A lysine on a helix of the target, a KTSC domain-containing protein, meets both CDR1 and CDR2 of the starting nanobody. Around it lies a site of helices and loops, where further basic residues border tyrosines and aliphatic side chains.

Target sequence: MDRIRIKSNDLKSVGYDESMQTLEIEFHHGGVYQYFGVPKKIYDGLMKSVLSHGQYHTRYIKNRYRHEKSL

Starting nanobody: DVQLVESGGGLVQAGGSLRVSCAASGRTSDIFILGWFRQAPGKEREFVAAIDDLFGETYYADSVKGRFTISRDSAKNTVYLQMNSLKPEDTAVYYCAAGDRFVLPRDFSEERVNYWGQGTQVTVSS

Co-folded model of the target and the binder:
């Protein structure tokens, strides 16, 4: 999945596949995770949030969507 | 673009109830948070309540907590403010507000507002 580098303390890059509703996050501490069943509005919220990317991820993504470590 | 239109304002006796509505139109998919602000004569506009557009989380000003309820009907692109146990100090113009960035409801302030409604007058008589 193509990812966009972002300026964040915790997240290094983010990608989204709307057809698969799959969010992919690379972390600075290592590891790439895929989150499944993620609506586009959740991804848009991550990219257009006043919250830090890490705060948004912890609050709205980490424990809301099934995920797997890819690397 | 987003347009917000309030309705439901009026005159009500103290202790009474009133519901104001705000209909959103245009690019409503750009909205992440909605809320109500109010301005009494001679006072600064103040926050009343907010609801986020993703999860339905709410936050209320202390002065209205337990008396007012904000809610949203996504099928109608409409947000409501149910106002119970009204007091004369609730008399104000009530403004619908929307933001195009995600923010916690507790942090929704005027600088986060991208779109304002025209306002609807609520008058509470003693």

All structures and outcomes here come from computation, not from experiment. Numbering is sequential along each chain and follows no antibody scheme.

That lysine is the target's K41. It hydrogen bonds to the backbone of the binder's S29 and I31 and forms a salt bridge with the binder's D53. Nearby, CDR2 covers the target's I42 and Y60, while CDR3 follows the target loop from K48 to L51. Each step makes replacements in the binder and is compared with the reference, the best design up to that point.

The first step is F32W/L54M, in CDR1 and CDR2, and predicted affinity decreases sharply. In the reference, F32 lies against the target's K41, D44 and G45, and L54 against K41 and I42. The variant cannot be placed reliably. A larger ring may fit poorly over the helix, but either replacement could be responsible.

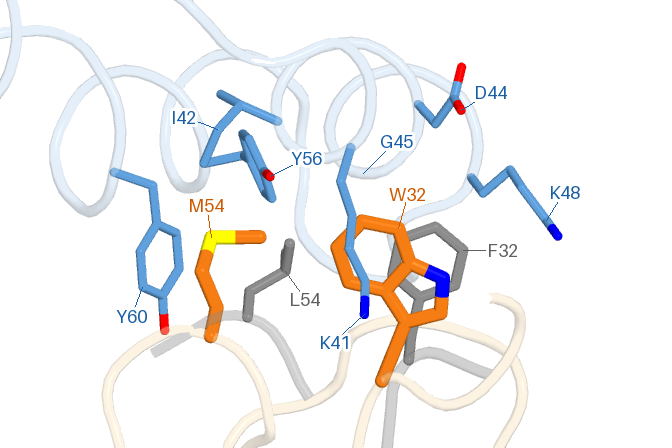
F32W/L54M near target K41, I42, D44 and G45, with old side chains in gray, new ones in orange and target residues in blue. The close-ups each come from a single predicted structure, whose polar contacts are dashed; only those that persist from model to model count as bonds in the text.

With R112L in CDR3, the modelled interface improves. The arginine rests against the target's V50, whereas the leucine only grazes it. Closer contact therefore cannot explain the gain, which may come from removing a positive charge near a basic site. This design becomes the reference.

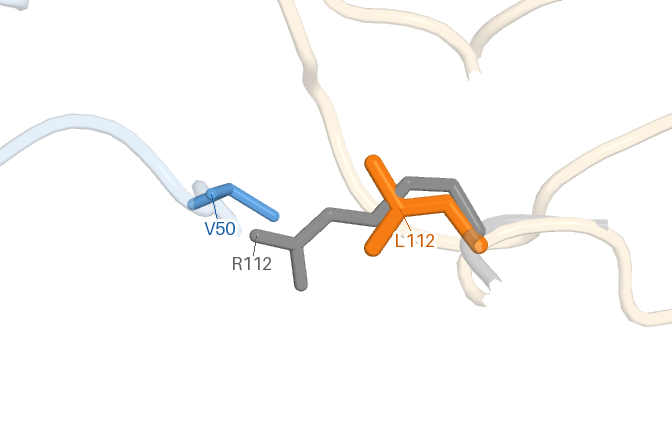
R112L beside target V50.

Next comes F32E/L54D, for which predicted affinity decreases greatly. F32 reaches the target's K41, D44, G45 and K48, and L54 meets K41 and I42, but the acidic variant has no dependable pose. Despite the nearby lysines, these positions probably need nonpolar surface more than a complementary charge.

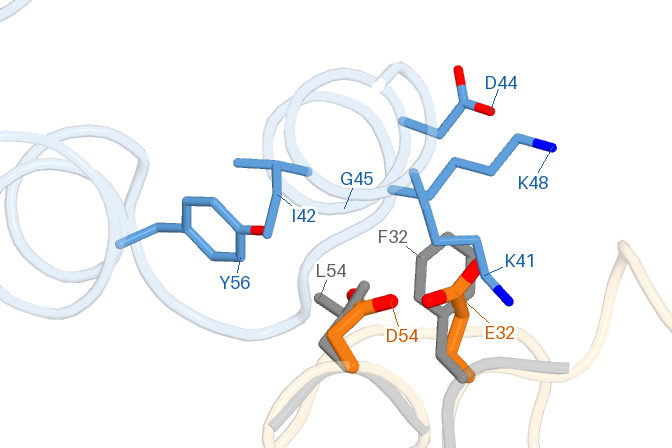
F32E/L54D laid onto the earlier design's pose, near target K41, I42, D44 and K48.

D30S/F55I, in CDR1 and CDR2, increases predicted affinity. Neither residue at position 30 has a lasting contact with the target. I55 keeps the phenylalanine's contacts with the target's Y60 and R64 but gives up I42, and the neighbouring L54 now reaches the target's Y56. A smaller side chain may let CDR2 settle better, although D30S could also contribute. Both replacements are carried forward.

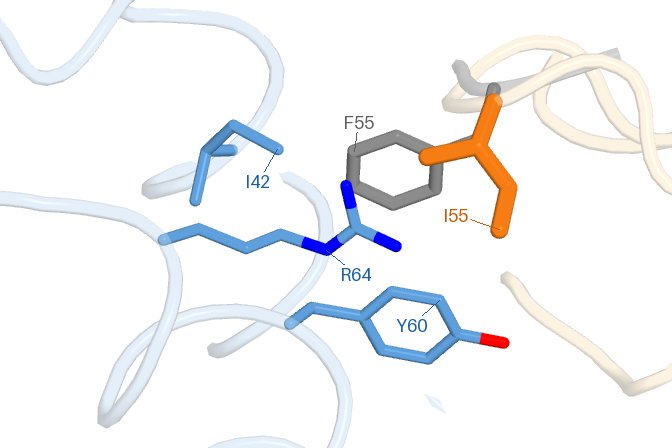
F55I with target I42, Y60 and R64.

The modelled interface deteriorates with R101E in CDR3. The arginine touches the target's V50 and hydrogen bonds to the backbone of S49, while glutamate retains only the V50 contact. A carboxylate cannot donate that bond, which may account for part of the loss.

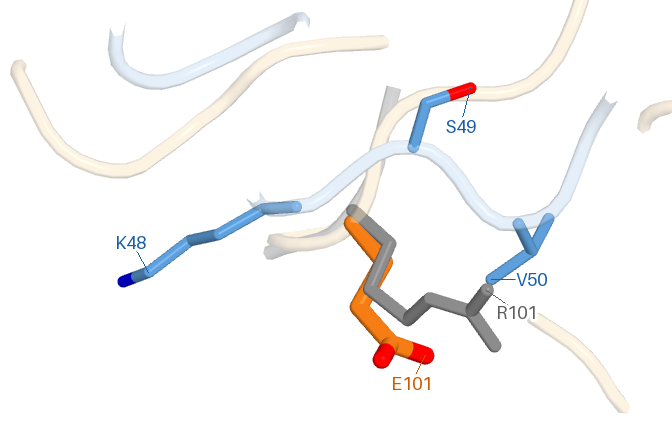
R101E beside target K48, S49 and V50.

T28W/S29W puts tryptophans in CDR1, and predicted affinity decreases steeply. Position 28 still just brushes the target's K41, and position 29 keeps its backbone hydrogen bond to it. Further away, the binder's V103 loses the target's V50, and the binder's R106 no longer sits near the like-charged target R59. The rings gain no contact and may shift the whole nanobody.

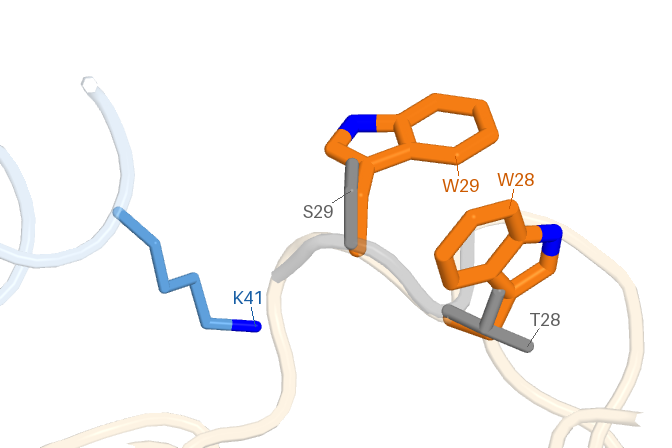
T28W/S29W near target K41.

When L54M is tried alone, the modelled interface deteriorates severely. The leucine fits against the target's K41, Y56 and Y60. Methionine keeps the tyrosines but trades K41 for I42, and the binder's E57 gains a hydrogen bond to Y60. These contacts do not explain so large a loss, though leucine's branched shape may fit better than a flexible chain. The result also makes L54M a plausible cause of the first step's outcome.

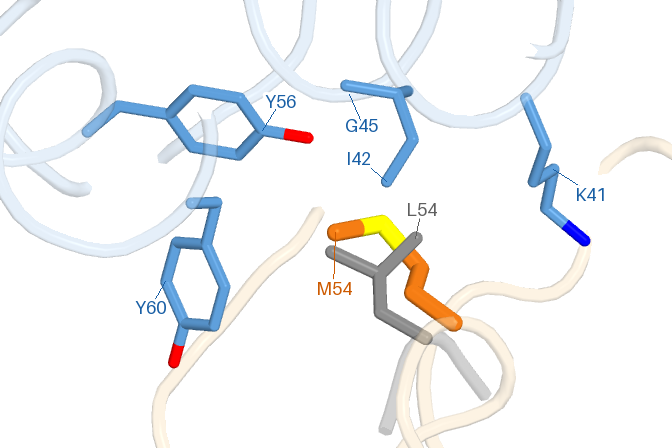
L54M among target K41, I42, Y56 and Y60.

For T28I/I31W in CDR1, the decrease in predicted affinity is large. T28 sits at the fringe of the target's K41, and I31 bonds to that lysine through its backbone. No trustworthy pose emerges for the variant. Added bulk may distort the loop, but the two effects cannot be separated.

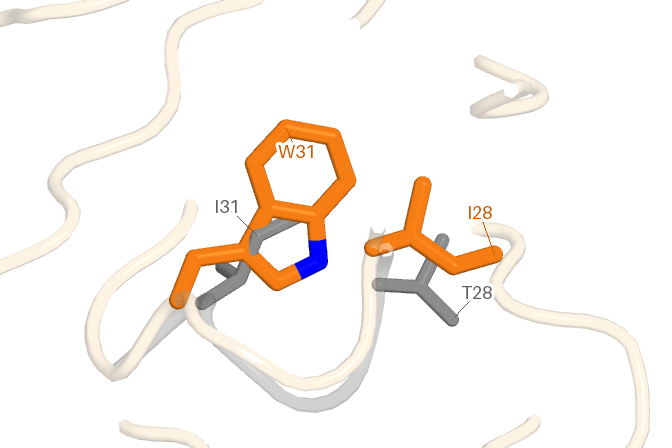
T28I/I31W, with no target residue close enough to be drawn.

I55F/F102L restores the CDR2 phenylalanine and removes one from CDR3, and the modelled interface deteriorates greatly. In the reference, I55 touches the target's Y60 and R64. F102 nestles among the target's S49, L51, Y56 and Y60, with its backbone hydrogen bonded to those of K48 and V50. The variant's placement is too uncertain to show which contacts suffer.

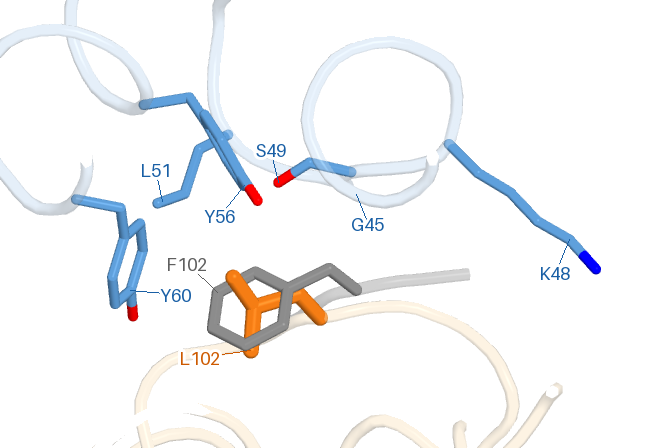
F102L with target K48, S49, L51, Y56 and Y60.

Predicted affinity increases with F102V/L104I in CDR3. Valine preserves the backbone bonds and the contacts with the target's S49, Y56 and Y60, exchanging L51 for G45. I104 lies against the target's L51 and R59, as the leucine does, and the binder's R106 is no longer close to R59. Both new residues are beta-branched, which could favor the extended backbone that pairs with the target loop. The pair enters the reference.

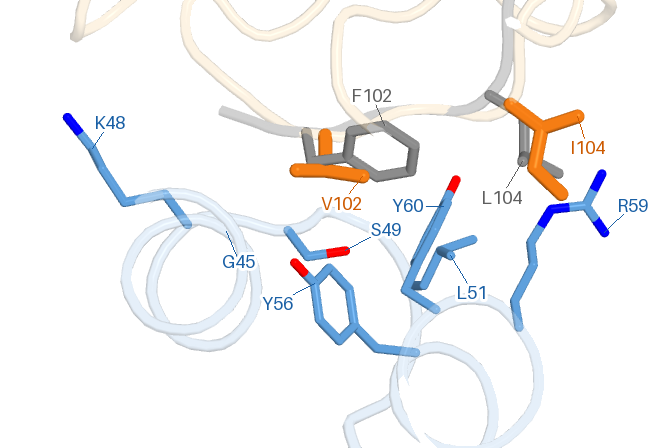
F102V/L104I with target G45, S49, L51, Y56, R59 and Y60.

I31M/R101Q/V102H spans CDR1 and CDR3, and predicted affinity decreases heavily. The reference uses I31 to hold the target's K41, R101 to engage K48, S49 and V50, and V102 to reach the tyrosines. The variant finds no convincing pose. A polar histidine may suit valine's snug position poorly, but it is not tested alone.

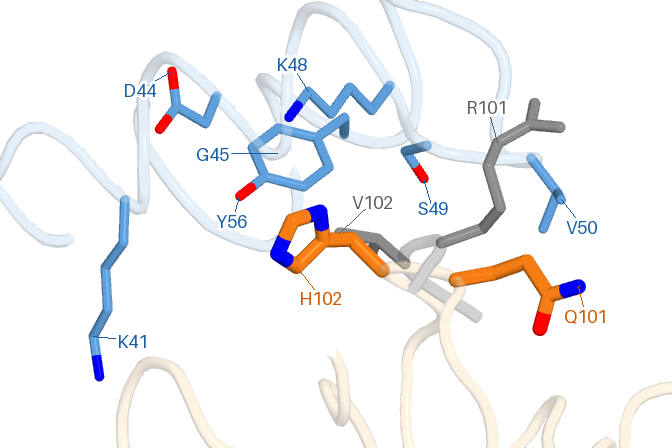
R101Q/V102H near target G45, K48, S49, V50 and Y56.

I31L leaves predicted affinity essentially unchanged. The hydrogen bond to the target's K41 survives, as expected for a backbone contact when similar side chains are exchanged. The reference keeps I31.

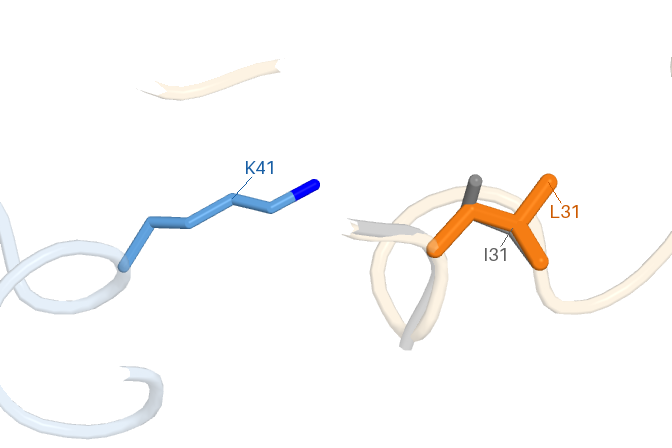
I31L beside target K41.

The step D53E/I55L/L112H, across CDR2 and CDR3, improves the modelled interface. The salt bridge from position 53 to the target's K41 fades to a slight touch, and the binder's R101 loses its hydrogen bond to the target's S49. L55 retains the target's Y60 and R64, and H112 skims V50, with which L112 no longer has a stable contact. The contacts do not explain the gain, though they suggest that neither lost bond is essential. All three replacements are kept.

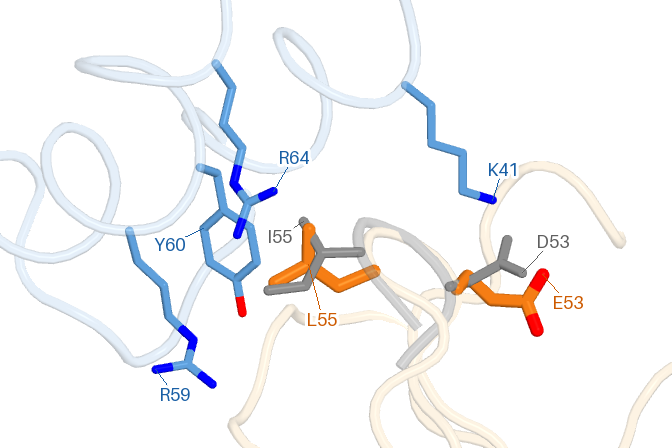
D53E/I55L with target K41, R59, Y60 and R64.

With S29E/L54S, in CDR1 and CDR2, the modelled interface deteriorates markedly. S29 bonds to the target's K41 through its backbone, and L54 now spans K41, I42, Y56 and Y60. The variant cannot be positioned with confidence. Serine is probably too small and polar to cover that patch, although S29E may share the blame.

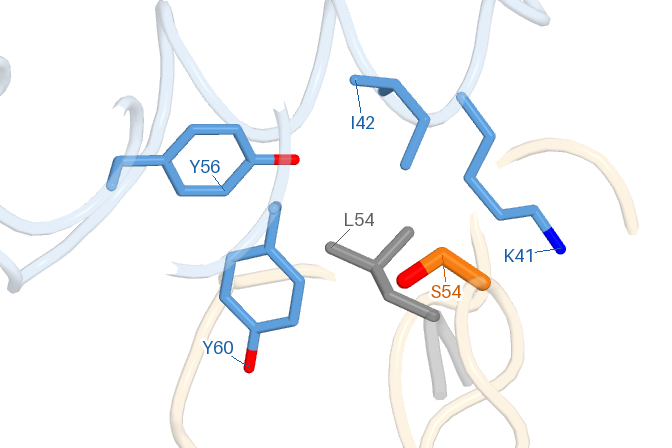
L54S with target K41, I42, Y56 and Y60.

V102L/I104P in CDR3 brings a large decrease in predicted affinity. L102 keeps the backbone pairing and both tyrosines and adds a backbone hydrogen bond to the target's S49, but loses G45. P104 retains the target's L51 without reaching R59, and the binder's R101 comes away from V50. Proline may constrain the loop, or leucine may fit less well than valine.

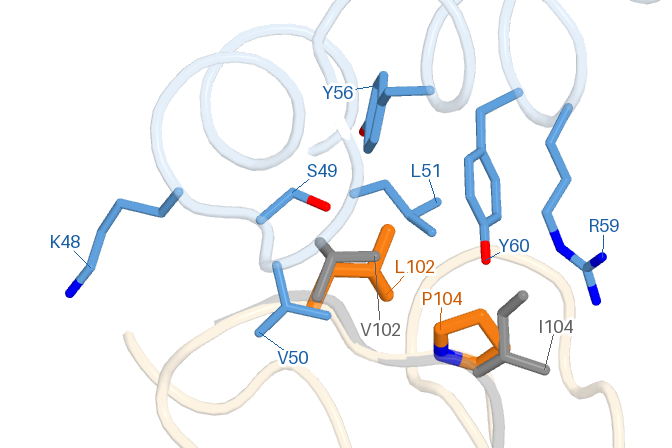
V102L/I104P with target S49, V50, L51, Y56, R59 and Y60.

For L55W/V102S, in CDR2 and CDR3, predicted affinity decreases strongly. W55 meets the target's Y60 and R64, as leucine does. S102 keeps the backbone pairing and gains a backbone hydrogen bond to the target's S49, but loses G45, Y56 and Y60. Lost nonpolar contact is a likely cause, with the tryptophan's bulk possibly adding to it.

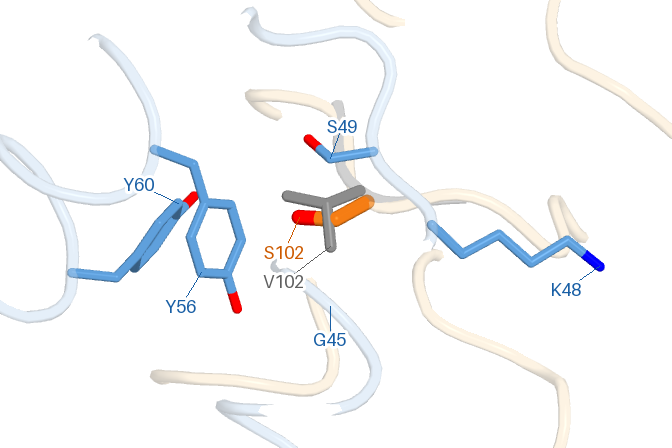
V102S with target G45, K48, S49, Y56 and Y60.

The best design overall is the reference produced by D53E/I55L/L112H, which differs from the start by D30S/D53E/F55L/F102V/L104I/R112H. Its interface is modelled with confidence, and its predicted affinity is far higher than that of the starting nanobody.

Final nanobody: DVQLVESGGGLVQAGGSLRVSCAASGRTSSIFILGWFRQAPGKEREFVAAIDELLGETYYADSVKGRFTISRDSAKNTVYLQMNSLKPEDTAVYYCAAGDRVVIPRDFSEEHVNYWGQGTQVTVSS

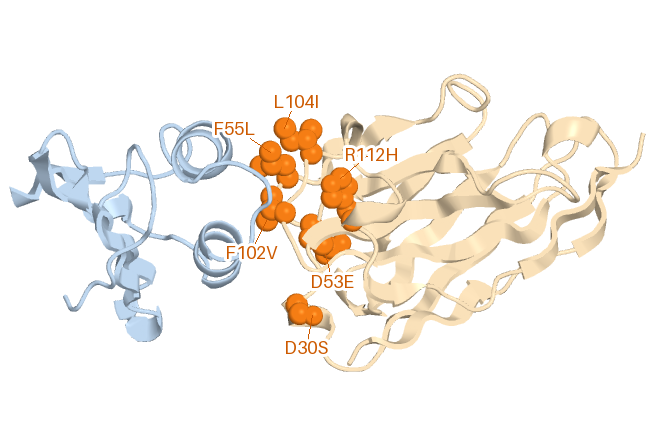
The final complex, with the target in pale blue, the binder in pale orange and side chains that differ from the start as orange spheres.

Against this target, the predictions favor compact nonpolar side chains at the centre of the interface. The binder's L54 covers the target's K41, I42, Y56 and Y60, and leucine or isoleucine at 55 meets Y60 and R64. V102 fits against G45 and the tyrosines while its backbone pairs with K48 and V50. V103 and I104 extend that surface over the target's V50, L51 and R59. In CDR1, the favored designs keep F32 over the helix and offer K41 the backbone at 29 and 31, where 31 accepts isoleucine or leucine. At the edges, they retain the salt bridge from the binder's E57 to the target's R59 and keep arginine at 101, but do better without it at 112.

The predictions disfavor methionine at 54 and glutamate at 101. On the weaker evidence of combined replacements, they also disfavor tryptophan in CDR1 or at 55, polar residues at 32, 54 or 102, leucine at 102 and proline at 104. Although the site is basic, the modelled interface seems to depend more on close nonpolar fit and backbone hydrogen bonds than on added negative charge.